# Varying a nanobody against a TfoX/Sxy family protein

The target is a TfoX/Sxy family protein from Xanthomonadales.

Target sequence: MTQGRASKTNLASEYVAYIADQLSAHREVQVKRFFGGVALLANNIQFAIIMKDTLYFCVHPDNRQHYLDRGMGPFTYQTAKGTVSVQRYYEVPADILEDSEILASWMDIAMVDARQ

Starting nanobody (both chains are numbered sequentially): QVQLVESGGGSVQAGGSLRLSCAASGQIFSRYAIGWFRQAPGKEREGVAALLASLGRTYYADSVKGRFTVSLDNAKNTVYLQMNSLKPEDTALYYCAAFRFDVELKIPNLSDAYWGQGTQVTVSA

Predicted structure:
Amino acid sequence: MTQGRASKTNLASEYVAYIADQLSAHREVQVKRFFGGVALLANNIQFAIIMKDTLYFCVHPDNRQHYLDRGMGPFTYQTAKGTVSVQRYYEVPADILEDSEILASWMDIAMVDARQ
Amino acid sequence: QVQLVESGGGSVQAGGSLRLSCAASGQIFSRYAIGWFRQAPGKEREGVAALLASLGRTYYADSVKGRFTVSLDNAKNTVYLQMNSLKPEDTALYYCAAFRFDVELKIPNLSDAYWGQGTQVTVSA
Repeated sequence: MTQGRASKTNLASEYVAYIADQLSAHREVQVKRFFGGVALLANNIQFAIIMKDTLYFCVHPDNRQHYLDRGMGPFTYQTAKGTVSVQRYYEVPADILEDSEILASWMDIAMVDARQ
Repeated sequence: QVQLVESGGGSVQAGGSLRLSCAASGQIFSRYAIGWFRQAPGKEREGVAALLASLGRTYYADSVKGRFTVSLDNAKNTVYLQMNSLKPEDTALYYCAAFRFDVELKIPNLSDAYWGQGTQVTVSA
């Protein structure tokens, strides 16, 4: 069923389910919803977040260039004092979302980075 | 090293009130946010309310704003969730959680969070 005026909750649920299914093919993923988004955990480590239907992986500073080279940036949000950049989480490129083997490799790196 | 014990759950008719308690062991409020999550059968665990004592801030899910209030009794090392105007959809197992937030990142980090065993809340029509 296509929902052109689909509720924001329904669209968010479909995206979260899609991402969780893609990642769960590789490792068991726990989904925990919090106020403005979703946390994704494996082995009790939060390696990813979903904010406004966009997947972000946890990235150690040593690995940021891999994301930057693909034109990806950190999660940002607005405050009264301006834009805040969350340097610990970078957007996952759309092309790797469609390649399960590459996505799994990036997920494993994010798991390591989240521990640091 | 941190233990959280929930209490105060029970059965109530729609429109009623309950107060949940989360007694904590250890020194947690300077380094941890304390929050309440709930899980209904077949659904993901979802955040309901949180207290970030170090920032002096509280947060609520949209579904409970105006009905639920989180508070802290620092002397008793206990966080409360006052639930008013309860609805059948509030029926769930309620968990207290202690989790870190990274002040620089200003987002929750649920990695290795401490969780209580949960207390059941049942709201009948």

None of these binders has been made or assayed, so every structure and binding effect is a prediction.

## 1. Glu104Pro/Ser111Thr

Glu104Pro/Ser111Thr, in the nanobody's CDR3 loop, is expected to give a much weaker binder. In the parent sequence, Glu104 has no lasting target contact, while Ser111 rests on target Ile45 and hydrogen-bonds to the backbone of target Gln46. The variant cannot be placed reliably on the target. Threonine keeps the hydroxyl, whereas proline restricts the backbone and may distort the loop.

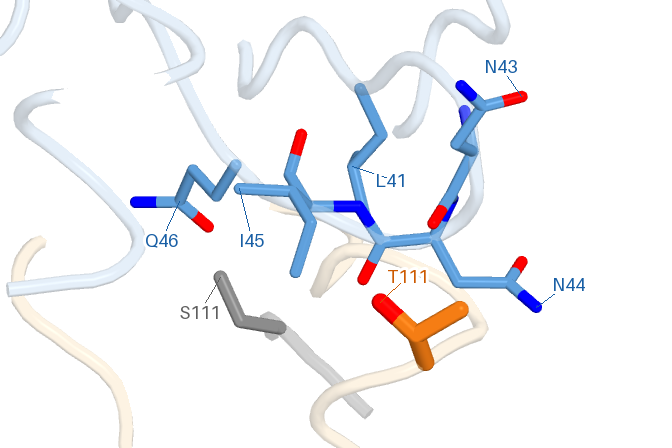
Ser111Thr overlaid on the parent pose near target Ile45 and Gln46, with the old side chain gray, the new one orange and target residues blue. In every panel, a dashed line is a polar contact in that particular model; a bond that most other predictions lack is treated as absent in the text.

## 2. Tyr59His/Leu110Lys

This pair is computed to be highly unfavorable. Tyr59, in CDR2, normally lies against target Phe35. Leu110, in CDR3, packs against target Lys32 and hydrogen-bonds through its backbone to target Gln46. No dependable binding mode emerges for the variant, possibly because one lysine now faces another.

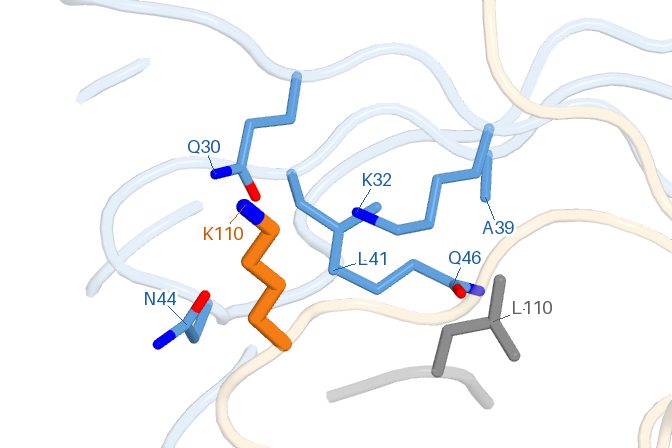
Leu110Lys overlaid on the parent pose near target Lys32, Leu41 and Gln46.

## 3. Tyr59Ile/Ile107Trp

A much weaker binder is expected from Tyr59Ile/Ile107Trp. The parent's Ile107, in CDR3, makes hydrophobic contact with target Phe75 and Val86, but the variant's placement is uncertain. Tryptophan may be too bulky here, and isoleucine at 59 offers target Phe35 no aromatic ring.

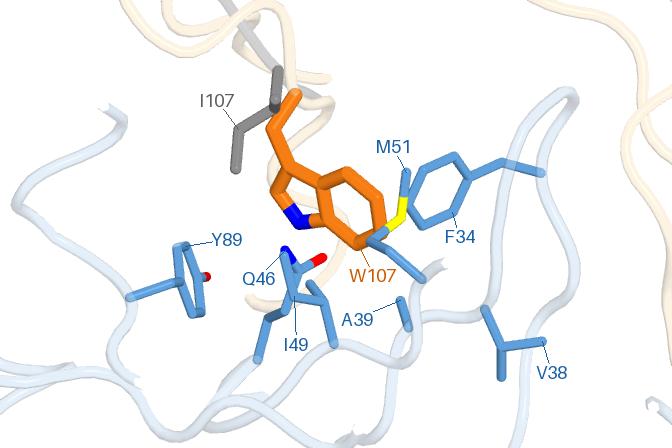
Ile107Trp overlaid on the parent pose near target Phe34, Ile49 and Tyr89.

## 4. Leu105Arg/Asp112Tyr

These CDR3 replacements are computed to be very unfavorable. Leu105 originally leans on target Val86 and Arg88, and Asp112 shares a backbone-to-backbone hydrogen bond with target Asn44. The variant finds no convincing pose. Repulsion between the new arginine and target Arg88 is one possible cause, and the bulk of tyrosine another.

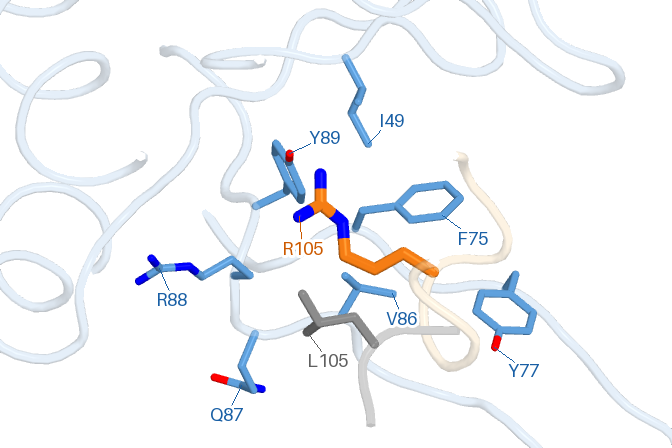
Leu105Arg overlaid on the parent pose near target Tyr77, Val86 and Arg88.

## 5. Asn109Leu/Ser111Gly

With Asn109Leu/Ser111Gly, the nanobody is expected to bind far more weakly, and its position on the target becomes unclear. Asn109, in CDR3, only grazes target Gln46, so its contacts explain little. Glycine removes the hydroxyl that bonds to that residue's backbone, but the two effects cannot be separated here.

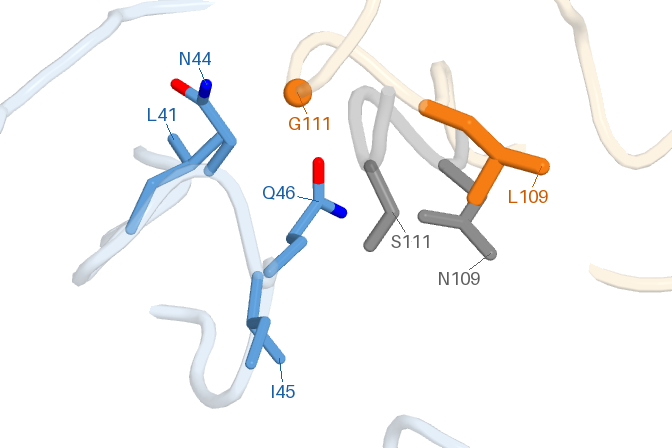
Asn109Leu and Ser111Gly with target Leu41, Asn44, Ile45 and Gln46.

## 6. Tyr59Glu/Lys106Met

Tyr59Glu/Lys106Met is computed to be unfavorable. Glu59 still meets target Phe35, though a carboxylate is probably a poorer partner for that ring. In CDR3, Lys106 packs against target Tyr77, which methionine only brushes. Neighboring Leu105 gains a backbone hydrogen bond to target Tyr77 but loses its contact with target Arg88.

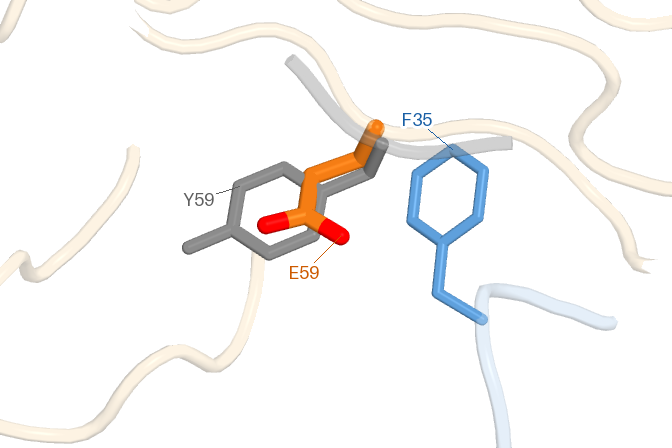
Tyr59Glu beside target Phe35.

## 7. Leu110Ile/Ser111Val

This variant is expected to be a far weaker binder and has no well-defined pose. Isoleucine branches closer to the backbone than leucine and may fit poorly against target Lys32. Valine, meanwhile, cannot make serine's side-chain hydrogen bond to target Gln46.

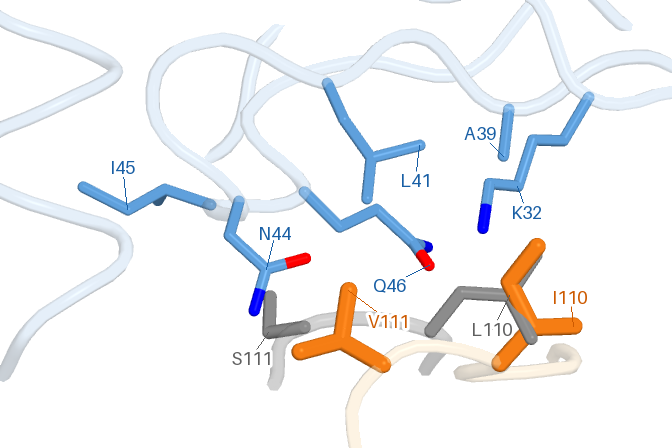
Leu110Ile and Ser111Val with target Lys32, Leu41, Ile45 and Gln46.

## 8. Leu105Thr/Ser111Gly

Leu105Thr/Ser111Gly is expected to make a stronger binder. Thr105 keeps leucine's contact with target Val86, trades target Arg88 for Val84, and adds a backbone hydrogen bond to target Tyr77. Gly111 gives up serine's packing and hydrogen bond, only skimming target Leu41, Asn44 and Gln46. The contacts suggest a gain at 105 that outweighs a loss at 111, although neither replacement is tried alone. Both enter the parent sequence.

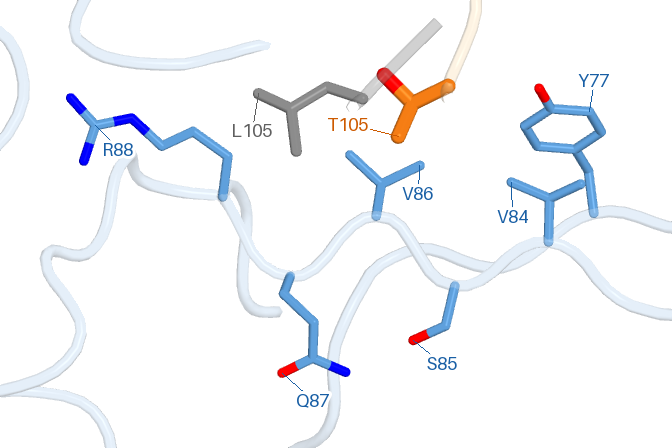
Leu105Thr with target Tyr77, Val84, Val86 and Arg88.

## 9. Asn109Asp/Gly111Thr

On the new parent sequence, Asn109Asp/Gly111Thr is computed to be favorable. Thr111 restores the packing on target Ile45 and the hydrogen bond to the backbone of target Gln46, as suits a side chain with both a methyl and a hydroxyl. Asp109, like asparagine, hardly reaches target Gln46, while the unchanged Asp112 gains a salt bridge to target Arg115. Both replacements are carried forward. Threonine's fit here suggests that proline was the problem in variant 1, though the backgrounds differ.

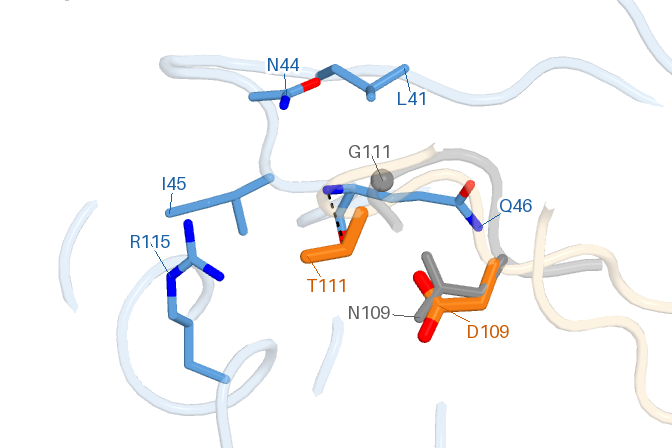
Asn109Asp and Gly111Thr with target Ile45, Gln46 and Arg115.

## 10. Pro108Phe/Leu110Val

A far weaker binder is expected when Pro108Phe joins Leu110Val. The parent's Pro108, in CDR3, sits against target Phe34 and, like Leu110, hydrogen-bonds through its backbone to target Gln46. The variant has no trustworthy pose. Losing proline's rigidity could disturb both bonds, and valine may be too short to cover target Lys32.

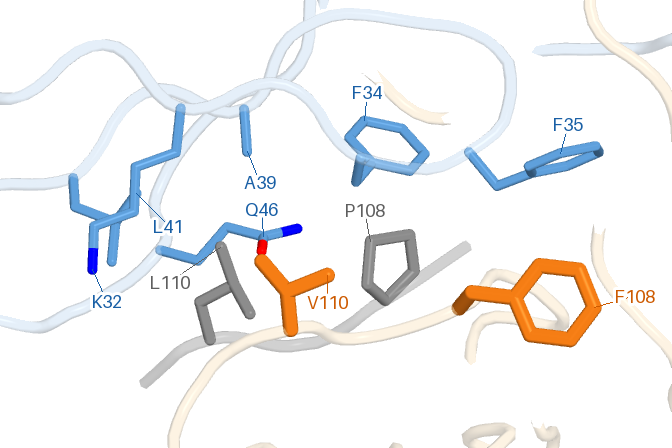
Pro108Phe and Leu110Val with target Lys32, Phe34 and Gln46.

## 11. Lys106Met/Thr111Trp

These replacements are computed to be strongly unfavorable, leaving the binding mode unresolved. Lys106 by now makes only glancing contact with target Tyr77, so suspicion falls more on tryptophan. It lacks threonine's hydroxyl and may crowd target Ile45 and Gln46.

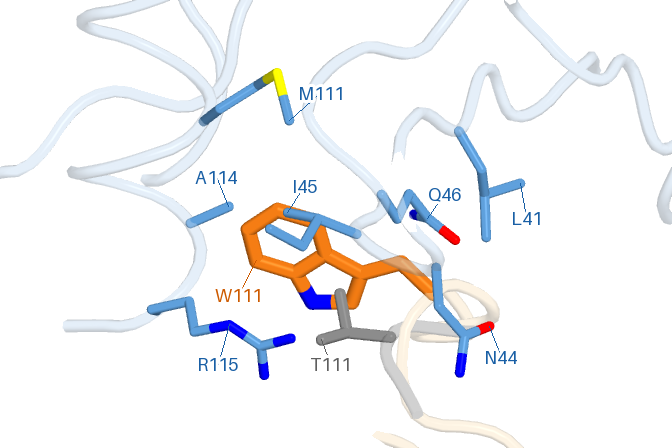
Thr111Trp overlaid on the parent pose near target Ile45, Gln46 and Arg115.

## 12. Thr111Gln/Asp112His

Thr111Gln/Asp112His is expected to be a much weaker binder. Gln111 preserves threonine's contacts, but His112 loses both the backbone bond to target Asn44 and the salt bridge to target Arg115, a likely source of the decline. Elsewhere, Lys106 regains packing on target Tyr77, Thr105 loses its hydrogen bond to that residue, and framework Arg45 comes near the like-charged target Lys32.

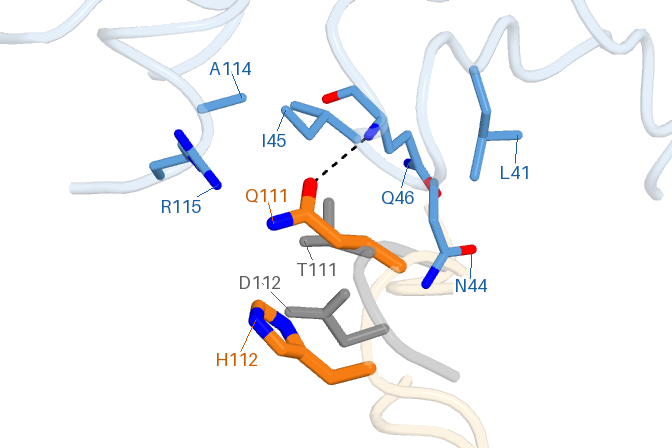
Thr111Gln and Asp112His with target Asn44, Ile45, Gln46 and Arg115.

## 13. Lys106Trp/Asp112Trp

The double tryptophan variant is computed to be highly unfavorable. Trp106 touches target Tyr77 as lightly as lysine does. Trp112 keeps the backbone bond and adds packing on target Asn44 and Ile45, but forfeits the salt bridge. Extra hydrophobic contact apparently does not make up for the lost charge pair.

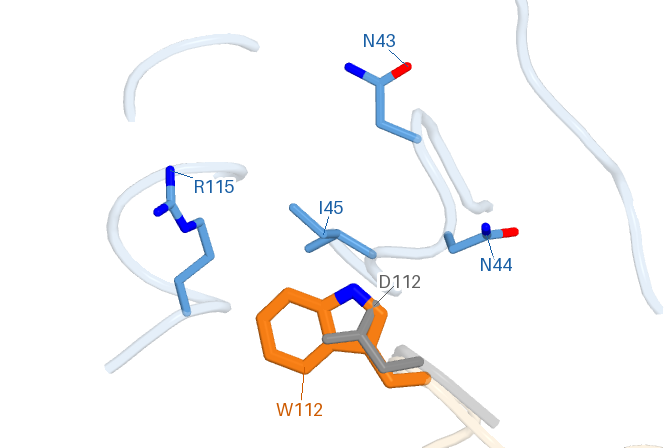
Asp112Trp with target Asn44, Ile45 and Arg115.

## 14. Ala50Gln/Leu110Val

This combination is expected to give a far weaker binder, with no reliable placement. Ala50, in CDR2, packs against target Phe35, where a longer, polar glutamine may not fit. Valine again shortens the side chain facing target Lys32, so either replacement could be responsible.

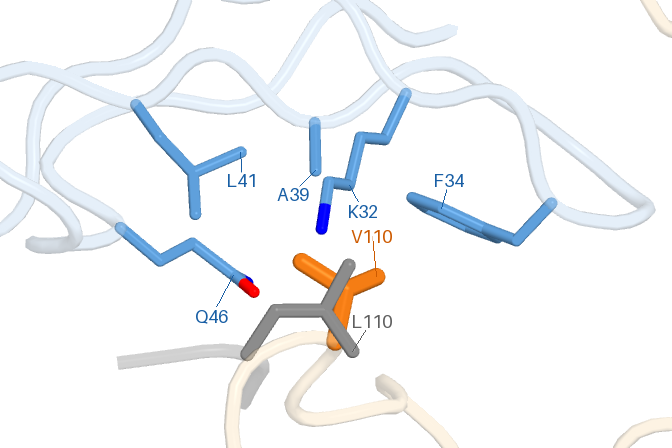
Leu110Val with target Lys32, Leu41 and Gln46.

## 15. Thr105Val/Asp112Glu

A weaker binder is expected from Thr105Val/Asp112Glu. Val105 still packs on target Val86 but loses the hydrogen bond to target Tyr77. That bond uses the nanobody's backbone, so its loss suggests a shift in the loop. Glu112 retains the bond to target Asn44 but not the salt bridge, implying that length matters as well as charge. Ile107 picks up a contact with target Phe34.

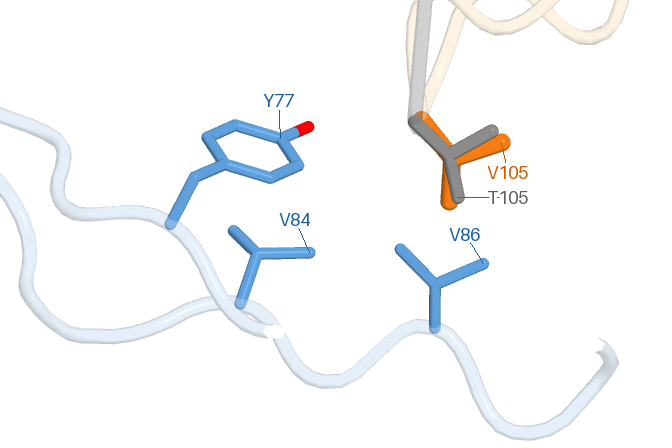
Thr105Val with target Tyr77, Val84 and Val86.

## 16. Thr105Val/Asp109Leu

Thr105Val/Asp109Leu is computed to be very unfavorable. Val105 again keeps target Val86 and loses the bond to target Tyr77. Leu109 packs against target Gln46 more fully than aspartate does, so the contacts do not explain why the decline exceeds that of variant 15. Position 109 may simply prefer a polar residue.

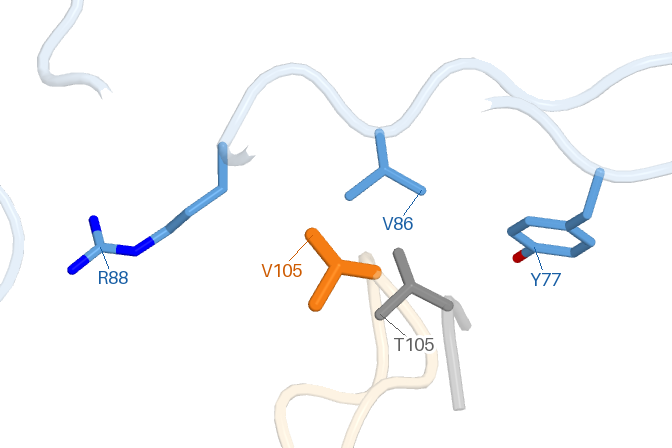
Thr105Val with target Tyr77, Val86 and Arg88.

## The final design

Variant 9 is the best overall, differing from the start by Leu105Thr/Asn109Asp/Ser111Thr. It is expected to be a much stronger binder than the starting nanobody, and its interface is modelled with confidence.

Final sequence: QVQLVESGGGSVQAGGSLRLSCAASGQIFSRYAIGWFRQAPGKEREGVAALLASLGRTYYADSVKGRFTVSLDNAKNTVYLQMNSLKPEDTALYYCAAFRFDVETKIPDLTDAYWGQGTQVTVSA

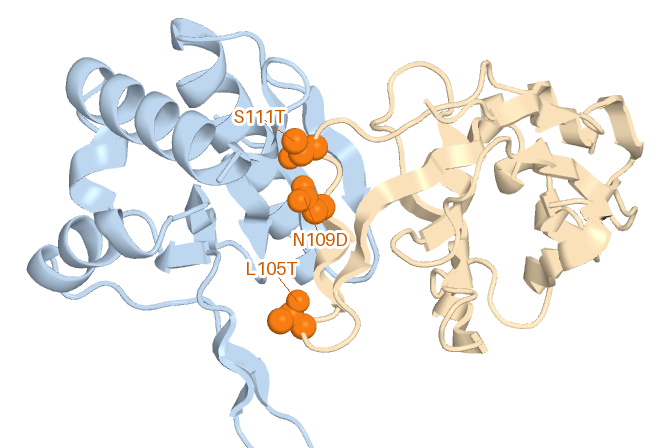
The final complex, with the target pale blue, the nanobody pale orange and the side chains that differ from the start as orange spheres.

## What this target wants from a binder

The predictions favor a CDR3 that combines backbone hydrogen bonds with modestly sized side chains. Thr105 bonds to target Tyr77 and joins Ile107 against target Val86. Pro108 and Leu110 cover target Phe34 and Lys32, respectively, and both bond to target Gln46. Position 109 does best small and polar, 111 as threonine against target Ile45 and Gln46, and 112 as aspartate, linking target Asn44 and Arg115.

Outside CDR3, the favored design keeps small Ala50 and aromatic Tyr59 against target Phe35. In the untouched framework, Arg45 and Gly47 form backbone bonds with target Arg33, while Glu44 and Trp115 pack on target Val31 and Lys32.

The predictions argue against large aromatics in CDR3, proline at 104, positive charges facing target Lys32 or Arg88, and even conservative replacements of Leu110 or Asp112. Because every variant changes two residues, these preferences for single positions remain inferences.